Mutating a minibinder against DNA polymerase III subunit chi

The surface that this binder covers on DNA polymerase III subunit chi from Verticiella is made of helix, loop and a short stretch of strand. Aromatic rings, prolines and leucines run across it, bordered by arginines and acidic side chains. The binder is 67 residues long and lays two helices over this patch.

Target sequence, which may be one domain of the protein: MADVHFSFNAPDRLLTACHLAAAHYREGGRLAVYCSDKRRLHAYNRLLWEYERGAFVPHLPAADPLAERTPIVLYDSPPPAEARIVLNLDDACVPEAQAYERILEVVGGGDAERERARRRWRDYQQAGHTIHRQDIANAE

Starting binder sequence: QSLDEYFDELEQERMEKIERFAREELGDDDEEEREELVEQFMENFREFVRERKREVEEEEGEDEDEQ

Predicted starting complex, target first:
């Protein structure tokens, strides 16, 4: 059973994910980012370098031999259970979600993304995971 | 500021942060491992720079009427 944290009303899913990864790194944590869509994961890799002038979020793909020395690791297949915390950028739920302590979800803009996120929310809830909500628009 | 100058400055800034991160992460650990970690981050960053430059050049070529 995992704690699943949904951040709602994000104007841009990937940009919000960059801010979440940065916050996690600044707190001294490790974060596995999961997305089976290789193009989306590649776009996220690039965005982490440029999303904000002056920001630095150390990250490498999981295939890199030194990924385990890196706080943010990008996975195109399910992260190992030892990751503990997974940021999901996929369209579907993180596979075997019960293996992890925490899952971070971001609901981006647009009807299609919101519909897919509602399906993920229902699937996590039906699997018995605890759901936590945060409205990004009110975080100002 | 030219595109090349912009990315050269960005690379210098990133290199400094990457080197600091590697020293803080590995401490007195193997200096060879620390240098290798810096190189892996810089390879990832330079790939990003190459792709971004290519995209900007393609956009300028598409939008500019140079002839």

All the structures and changes in binding described here are computed, and none has been confirmed by measurement.

At the start, the binder's first helix meets target W49, the loop carrying R53 and F56, and a group formed by Y25, P58 and P71. Its second helix runs from target L66 and R69, past W49, to R46 and E50. Each variant adds one mutation to the template, meaning the best design so far, and is compared with it. The first template is the starting binder.

Should we worry about what F48K does to binding?

Result: Yes, binding is predicted to worsen. Binder F48, in the second helix, rests against target R46, W49 and E50. Lysine still reaches R46 and W49 but loses E50, despite their opposite charges, and binder R14 and I18 also lose their packing against W49. A flexible, charged chain may be a poor substitute for a flat ring here, particularly beside the positive R46. The template is unchanged.

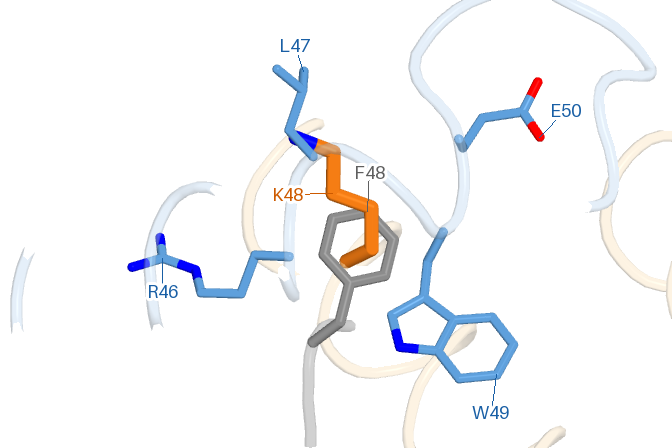
F48K beside target R46, W49 and E50, with the old side chain in gray, the new one in orange and target residues in blue. The close-ups each come from a single predicted structure, whose polar contacts are dashed; some don't hold up in repeat predictions, and the text doesn't count them.

What happens to binding when the binder carries I18N?

Result: Binding probably deteriorates sharply. Binder I18, in the first helix, lies against the rings of target W49 and F56. With asparagine the complex cannot be modelled reliably, so there are no new contacts to examine. A polar amide is costly to bury and less favourable in a helix, and either property could contribute. I18 stays.

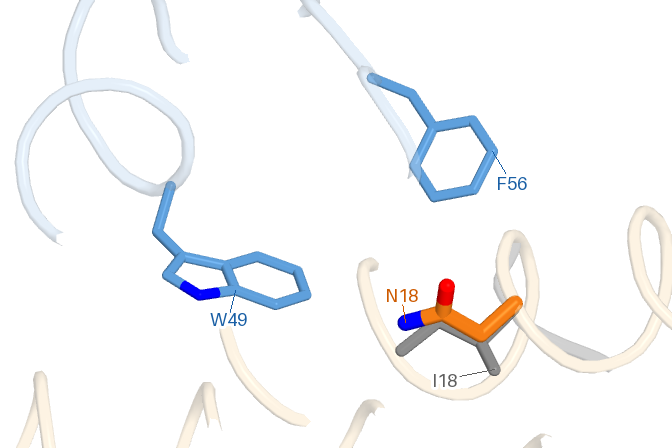
I18N with target W49 and F56.

What verdict would you give L37Y?

Result: Neutral; predicted binding is about flat. Binder L37, in the second helix, packs against target L66 and R69. Tyrosine keeps both contacts and adds a hydrogen bond to T70. Elsewhere, binder F41 gains target F56 and binder N44 gains L60, while R14 and I18 lose packing on W49 and F21 loses P58. These gains and losses may cancel, and the mutation is not carried forward.

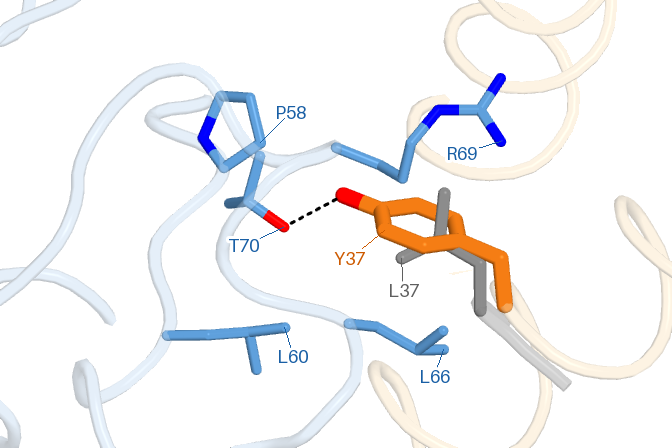
L37Y among target P58, L60, L66, R69 and T70.

Does F48S improve binding, or is it a liability?

Result: Neither; it is predicted to be roughly neutral. Serine gives up the phenylalanine's contact with target W49, but still touches R46 and forms a hydrogen bond to E50. That bond may compensate for the lost ring, which suggests that bulk is not the only way to serve this position. With no clear gain, the template keeps F48.

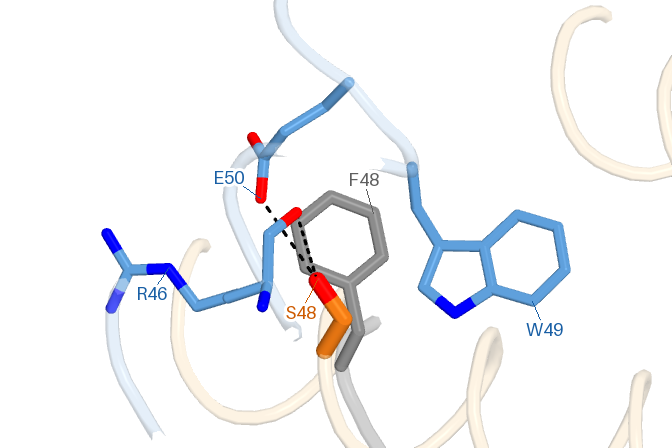
F48S with target R46, W49 and E50.

Is R52E a cause for concern?

Result: Yes, binding is predicted to become much worse. Binder R52, late in the second helix, forms a salt bridge with target E50 while sitting near the like charge of R46. Glutamate might seem a good partner for R46, but the variant yields no dependable model of the complex. Plausibly the reversal turns attraction to E50 into repulsion and crowds another acid beside binder E51 and E55, which already pair with R46. R52 is retained.

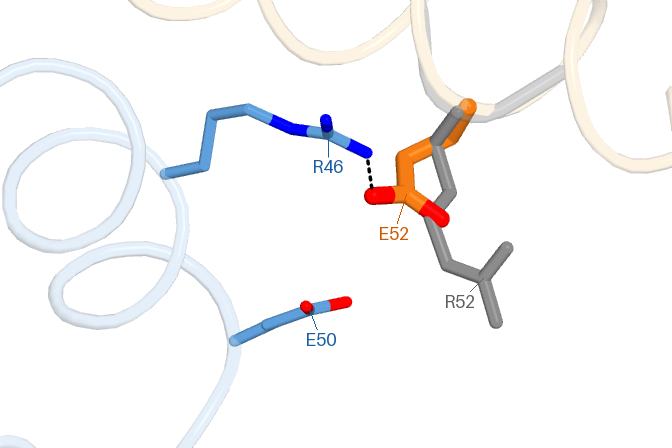
R52E with target R46 and E50.

How does binding respond to K17M?

Result: Binding probably improves. Binder K17, in the first helix, packs against target F56 and donates a hydrogen bond to the backbone of G54. Methionine loses that bond and keeps the F56 contact. The likely explanation is that an uncharged, sulfur-containing chain suits the aromatic ring well and avoids the cost of partly burying a charge. K17M becomes part of the template.

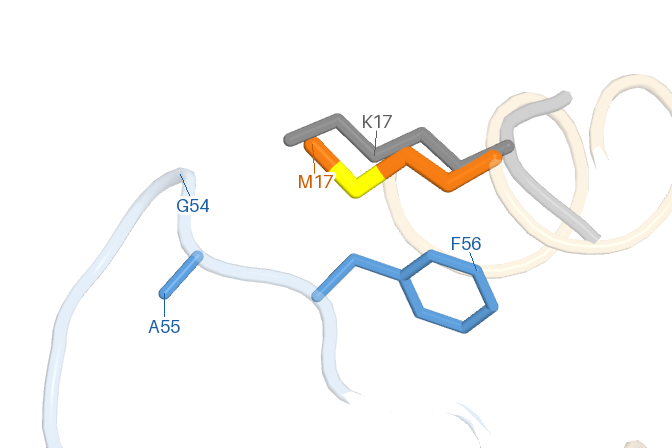
K17M beside target G54, A55 and F56.

What is the verdict on F48L?

Result: Unfavourable; predicted binding falls steeply. Leucine touches target R46 and W49 but, unlike phenylalanine, misses E50. One helical turn away, binder N44 loses its hydrogen bond to target N45 and its packing on W49, although binder Q40 gains a hydrogen bond to D64. Being hydrophobic does not appear to be enough at position 48, since leucine supplies neither the ring's reach nor serine's hydrogen bond. The template stays as it is.

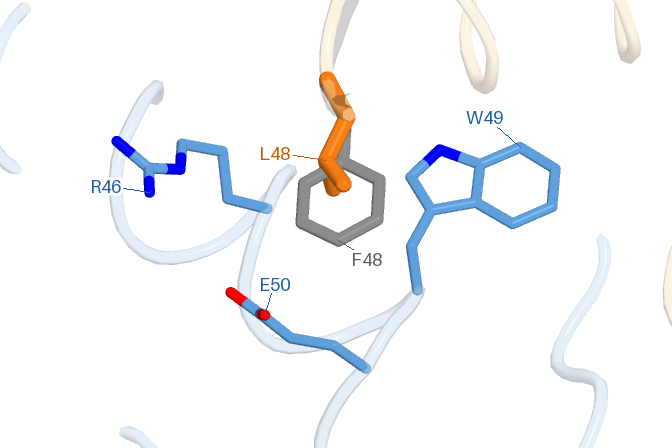
F48L with target R46, W49 and E50.

Is L10I an asset or a liability?

Result: It is predicted to be a liability. Binder L10, early in the first helix, only grazes target W49 and R53, and isoleucine keeps just the faint contact with R53. So small a change in contacts hardly explains the outcome. Isoleucine branches close to the backbone, which may make the helix less comfortable. The mutation is dropped.

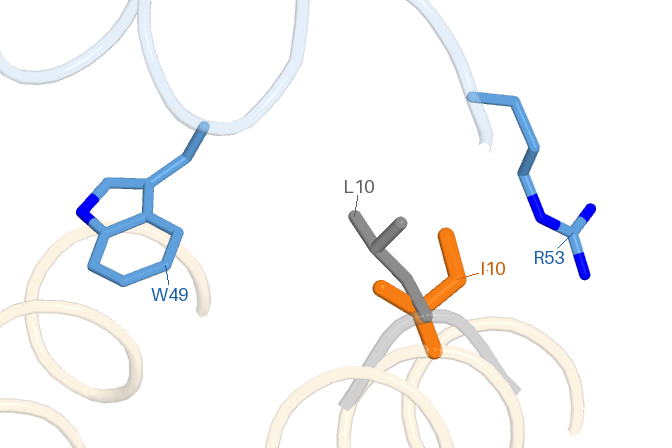
L10I near target W49 and R53.

Should we worry about F48K now that the template carries K17M?

Result: Yes, binding is predicted to worsen greatly. The ring's contacts with target R46, W49 and E50 are again at stake, and this time the binder cannot be placed on the target with confidence. Lysine therefore fares badly on both templates, though the contacts cannot tell us why the penalty is larger here. F48 remains.

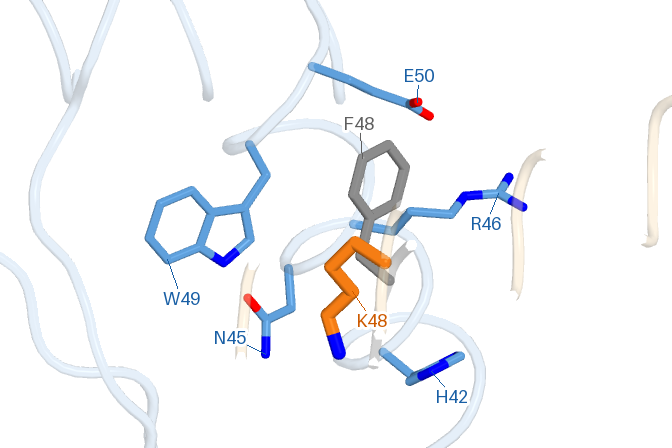
F48K among target H42, N45, R46, W49 and E50.

What happens to binding with E36D?

Result: Binding probably stays level. Binder E36, in the second helix, leans on target L66. Aspartate keeps the charge but is one carbon shorter and only brushes that leucine, while binder Q40 picks up a hydrogen bond to target D64. Either the L66 contact matters little or the new bond offsets it. The template keeps E36.

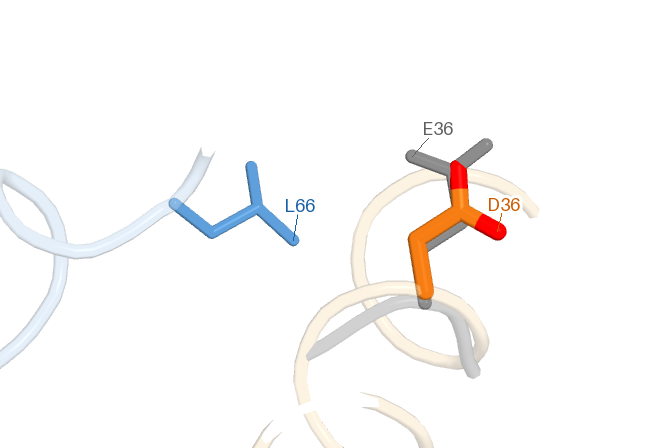
E36D next to target L66.

How would you judge L10F?

Result: Favourable; predicted binding goes up. Where leucine only skims target W49 and R53, phenylalanine packs properly against R53. A salt bridge between binder E9 and R53 is lost along the way. An aromatic ring can lie along an arginine and interact favourably with its positive charge, which may explain why phenylalanine helps where isoleucine does not. The template now carries L10F/K17M.

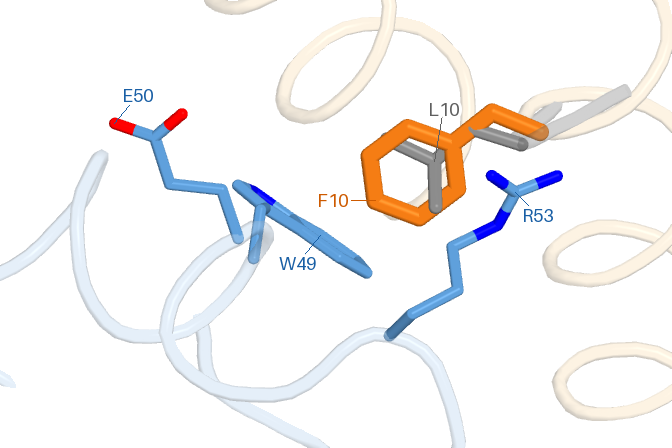
L10F with target W49, E50 and R53.

Does F48T help binding or hinder it?

Result: It is predicted to hinder it severely. Of the phenylalanine's partners on the target, threonine keeps R46 and loses W49 and E50, and binder N44 also comes away from W49. Although threonine has a hydroxyl, it does not reproduce serine's hydrogen bond to E50. Every substitution at position 48 that is predicted to hurt either loses E50 or leaves no reliable model, so engaging E50 may be what matters. The mutation is set aside.

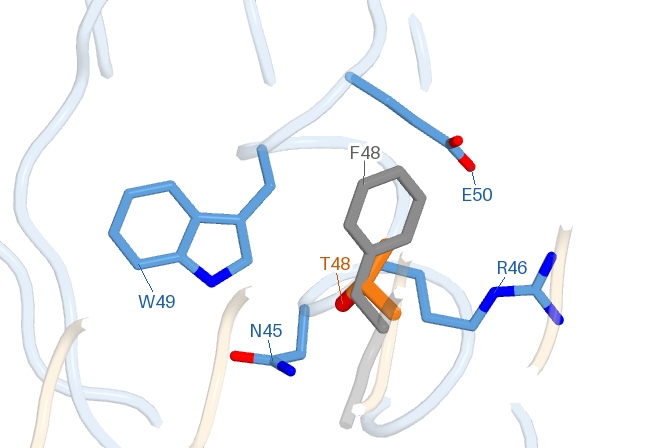
F48T with target N45, R46, W49 and E50.

Is there reason to worry about F21W?

Result: Yes, binding is predicted to weaken. Binder F21, in the first helix, nestles among target Y25, F56, P58 and P71. Tryptophan keeps all of these and adds T70, so the contacts alone do not account for the decline. The larger ring may fit awkwardly or strain its neighbours. F21 stays.

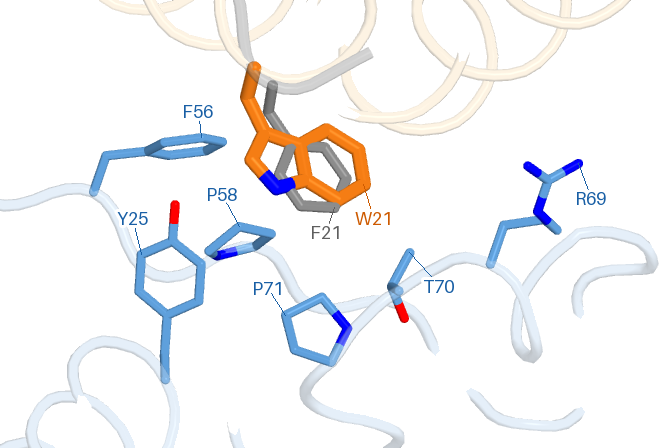
F21W among target Y25, F56, P58, T70 and P71.

What does F21I do to binding?

Result: Binding probably deteriorates a great deal. Isoleucine holds on to target F56 but loses Y25, P58 and P71. Contacts shift along the first helix as well: binder M17 gains target G54 and A55, and binder E25 forms a hydrogen bond to target Y25, while binder Y6 and F10 lose packing on R53 and R14 loses packing on W49. Together with the tryptophan result, this suggests a site well matched to the size and shape of phenylalanine, which the template keeps.

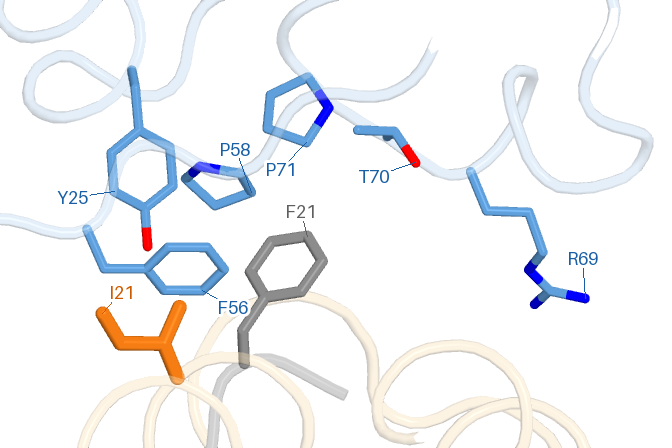
F21I among target Y25, F56, P58, T70 and P71.

What verdict does E19R earn?

Result: Neutral; predicted binding is essentially unchanged. Position 19 lies in the binder's first helix, and neither glutamate nor arginine makes a lasting contact with the target. That probably explains why this charge reversal is tolerated, unlike the one at the salt-bridged R52. It is not carried forward.

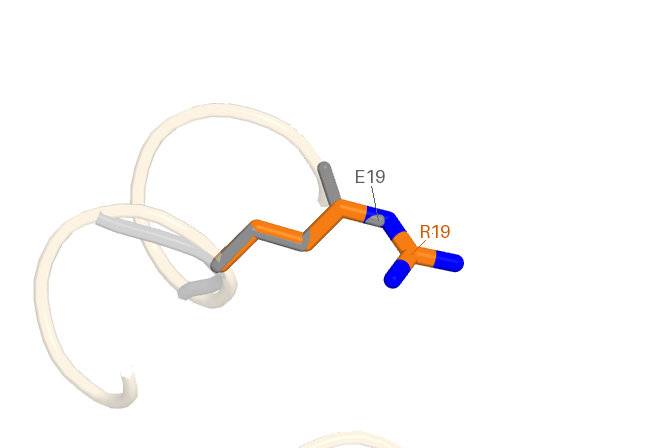
E19R, with no target residue close enough to be drawn.

Does F41T improve binding, or is it a liability?

Result: It is predicted to improve binding. Binder F41, in the middle of the second helix, starts out against target W49, P58, H59, L60 and T70, whereas threonine touches only W49. Around it, binder R14 gains target F56, F21 gains T70, and N44 recovers a hydrogen bond to the backbone of H59. Meanwhile R14 loses its hydrogen bond to the backbone of W49, and I18 and N44 lose packing on that residue. The contacts do not settle the reason, but removing a bulky ring may let the two helices seat themselves better. F41T joins the template.

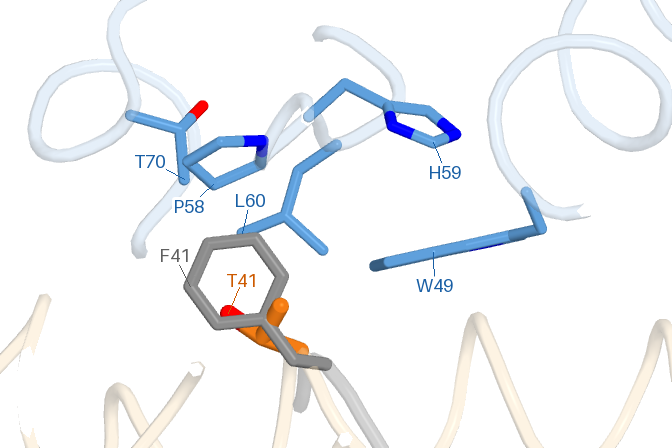
F41T among target W49, P58, H59, L60 and T70.

Should L37M worry us?

Result: Yes, binding is predicted to be far worse. Leucine packs against target L66 and R69, and with methionine there is no trustworthy model of the complex. Since the larger tyrosine is tolerated on the starting binder, size alone is an unlikely cause. Methionine's flexibility may matter, especially with the neighbouring F41 ring gone, but that is conjecture. L37 is kept.

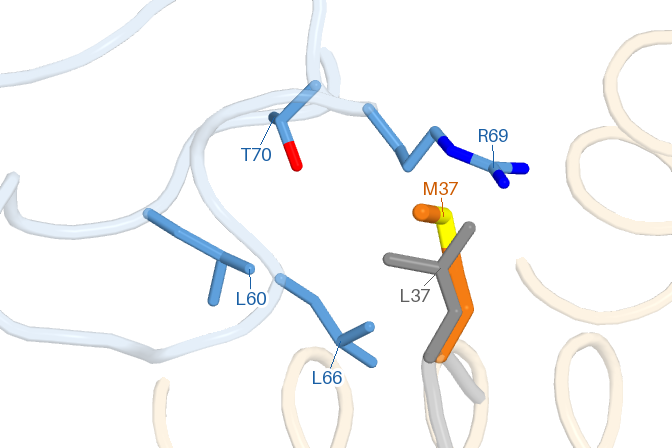
L37M with target L60, L66, R69 and T70.

The best design overall carries L10F/K17M/F41T. It is predicted to bind far better than the starting binder, and its interface is modelled with confidence.

Final binder sequence: QSLDEYFDEFEQERMEMIERFAREELGDDDEEEREELVEQTMENFREFVRERKREVEEEEGEDEDEQ

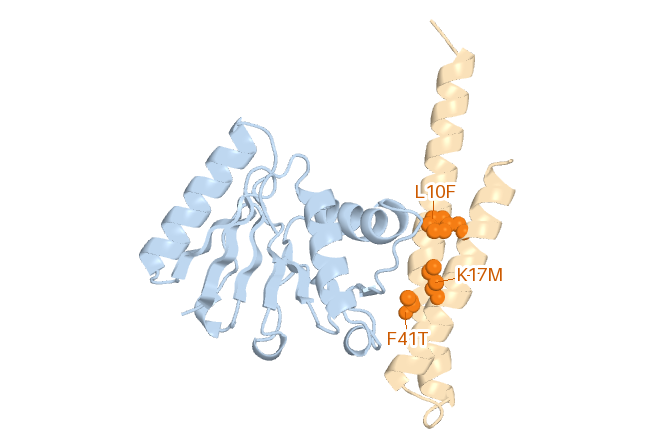
The whole final complex, with the target in pale blue, the binder in pale orange and the side chains that differ from the start as orange spheres.

Along the binder's first helix, the predictions favor aromatic and nonpolar side chains: phenylalanine at 10 against target R53, methionine at 17 and isoleucine at 18 against F56, and phenylalanine at 21 among Y25, F56, P58, T70 and P71. Along the second, they favor leucine at 37 against target L66 and R69, the smaller threonine at 41 beside W49, and phenylalanine at 48 across R46, W49 and E50. Tyrosine at 37 and serine at 48 are tolerated, though tested only on the starting binder, and positions 19 and 36 accept the changes tried.

The predictions also favor keeping binder R52 paired with target E50. Other modelled salt bridges join binder E13 to R53, E33 to R69, and E51 and E55 to R46, while binder Q40 and N44 supply hydrogen bonds, but none of these positions is tested by mutation. The changes predicted to harm binding, and so best avoided, are isoleucine at 10, asparagine at 18, tryptophan or isoleucine at 21, methionine at 37, an acid at 52, and lysine, leucine or threonine at 48.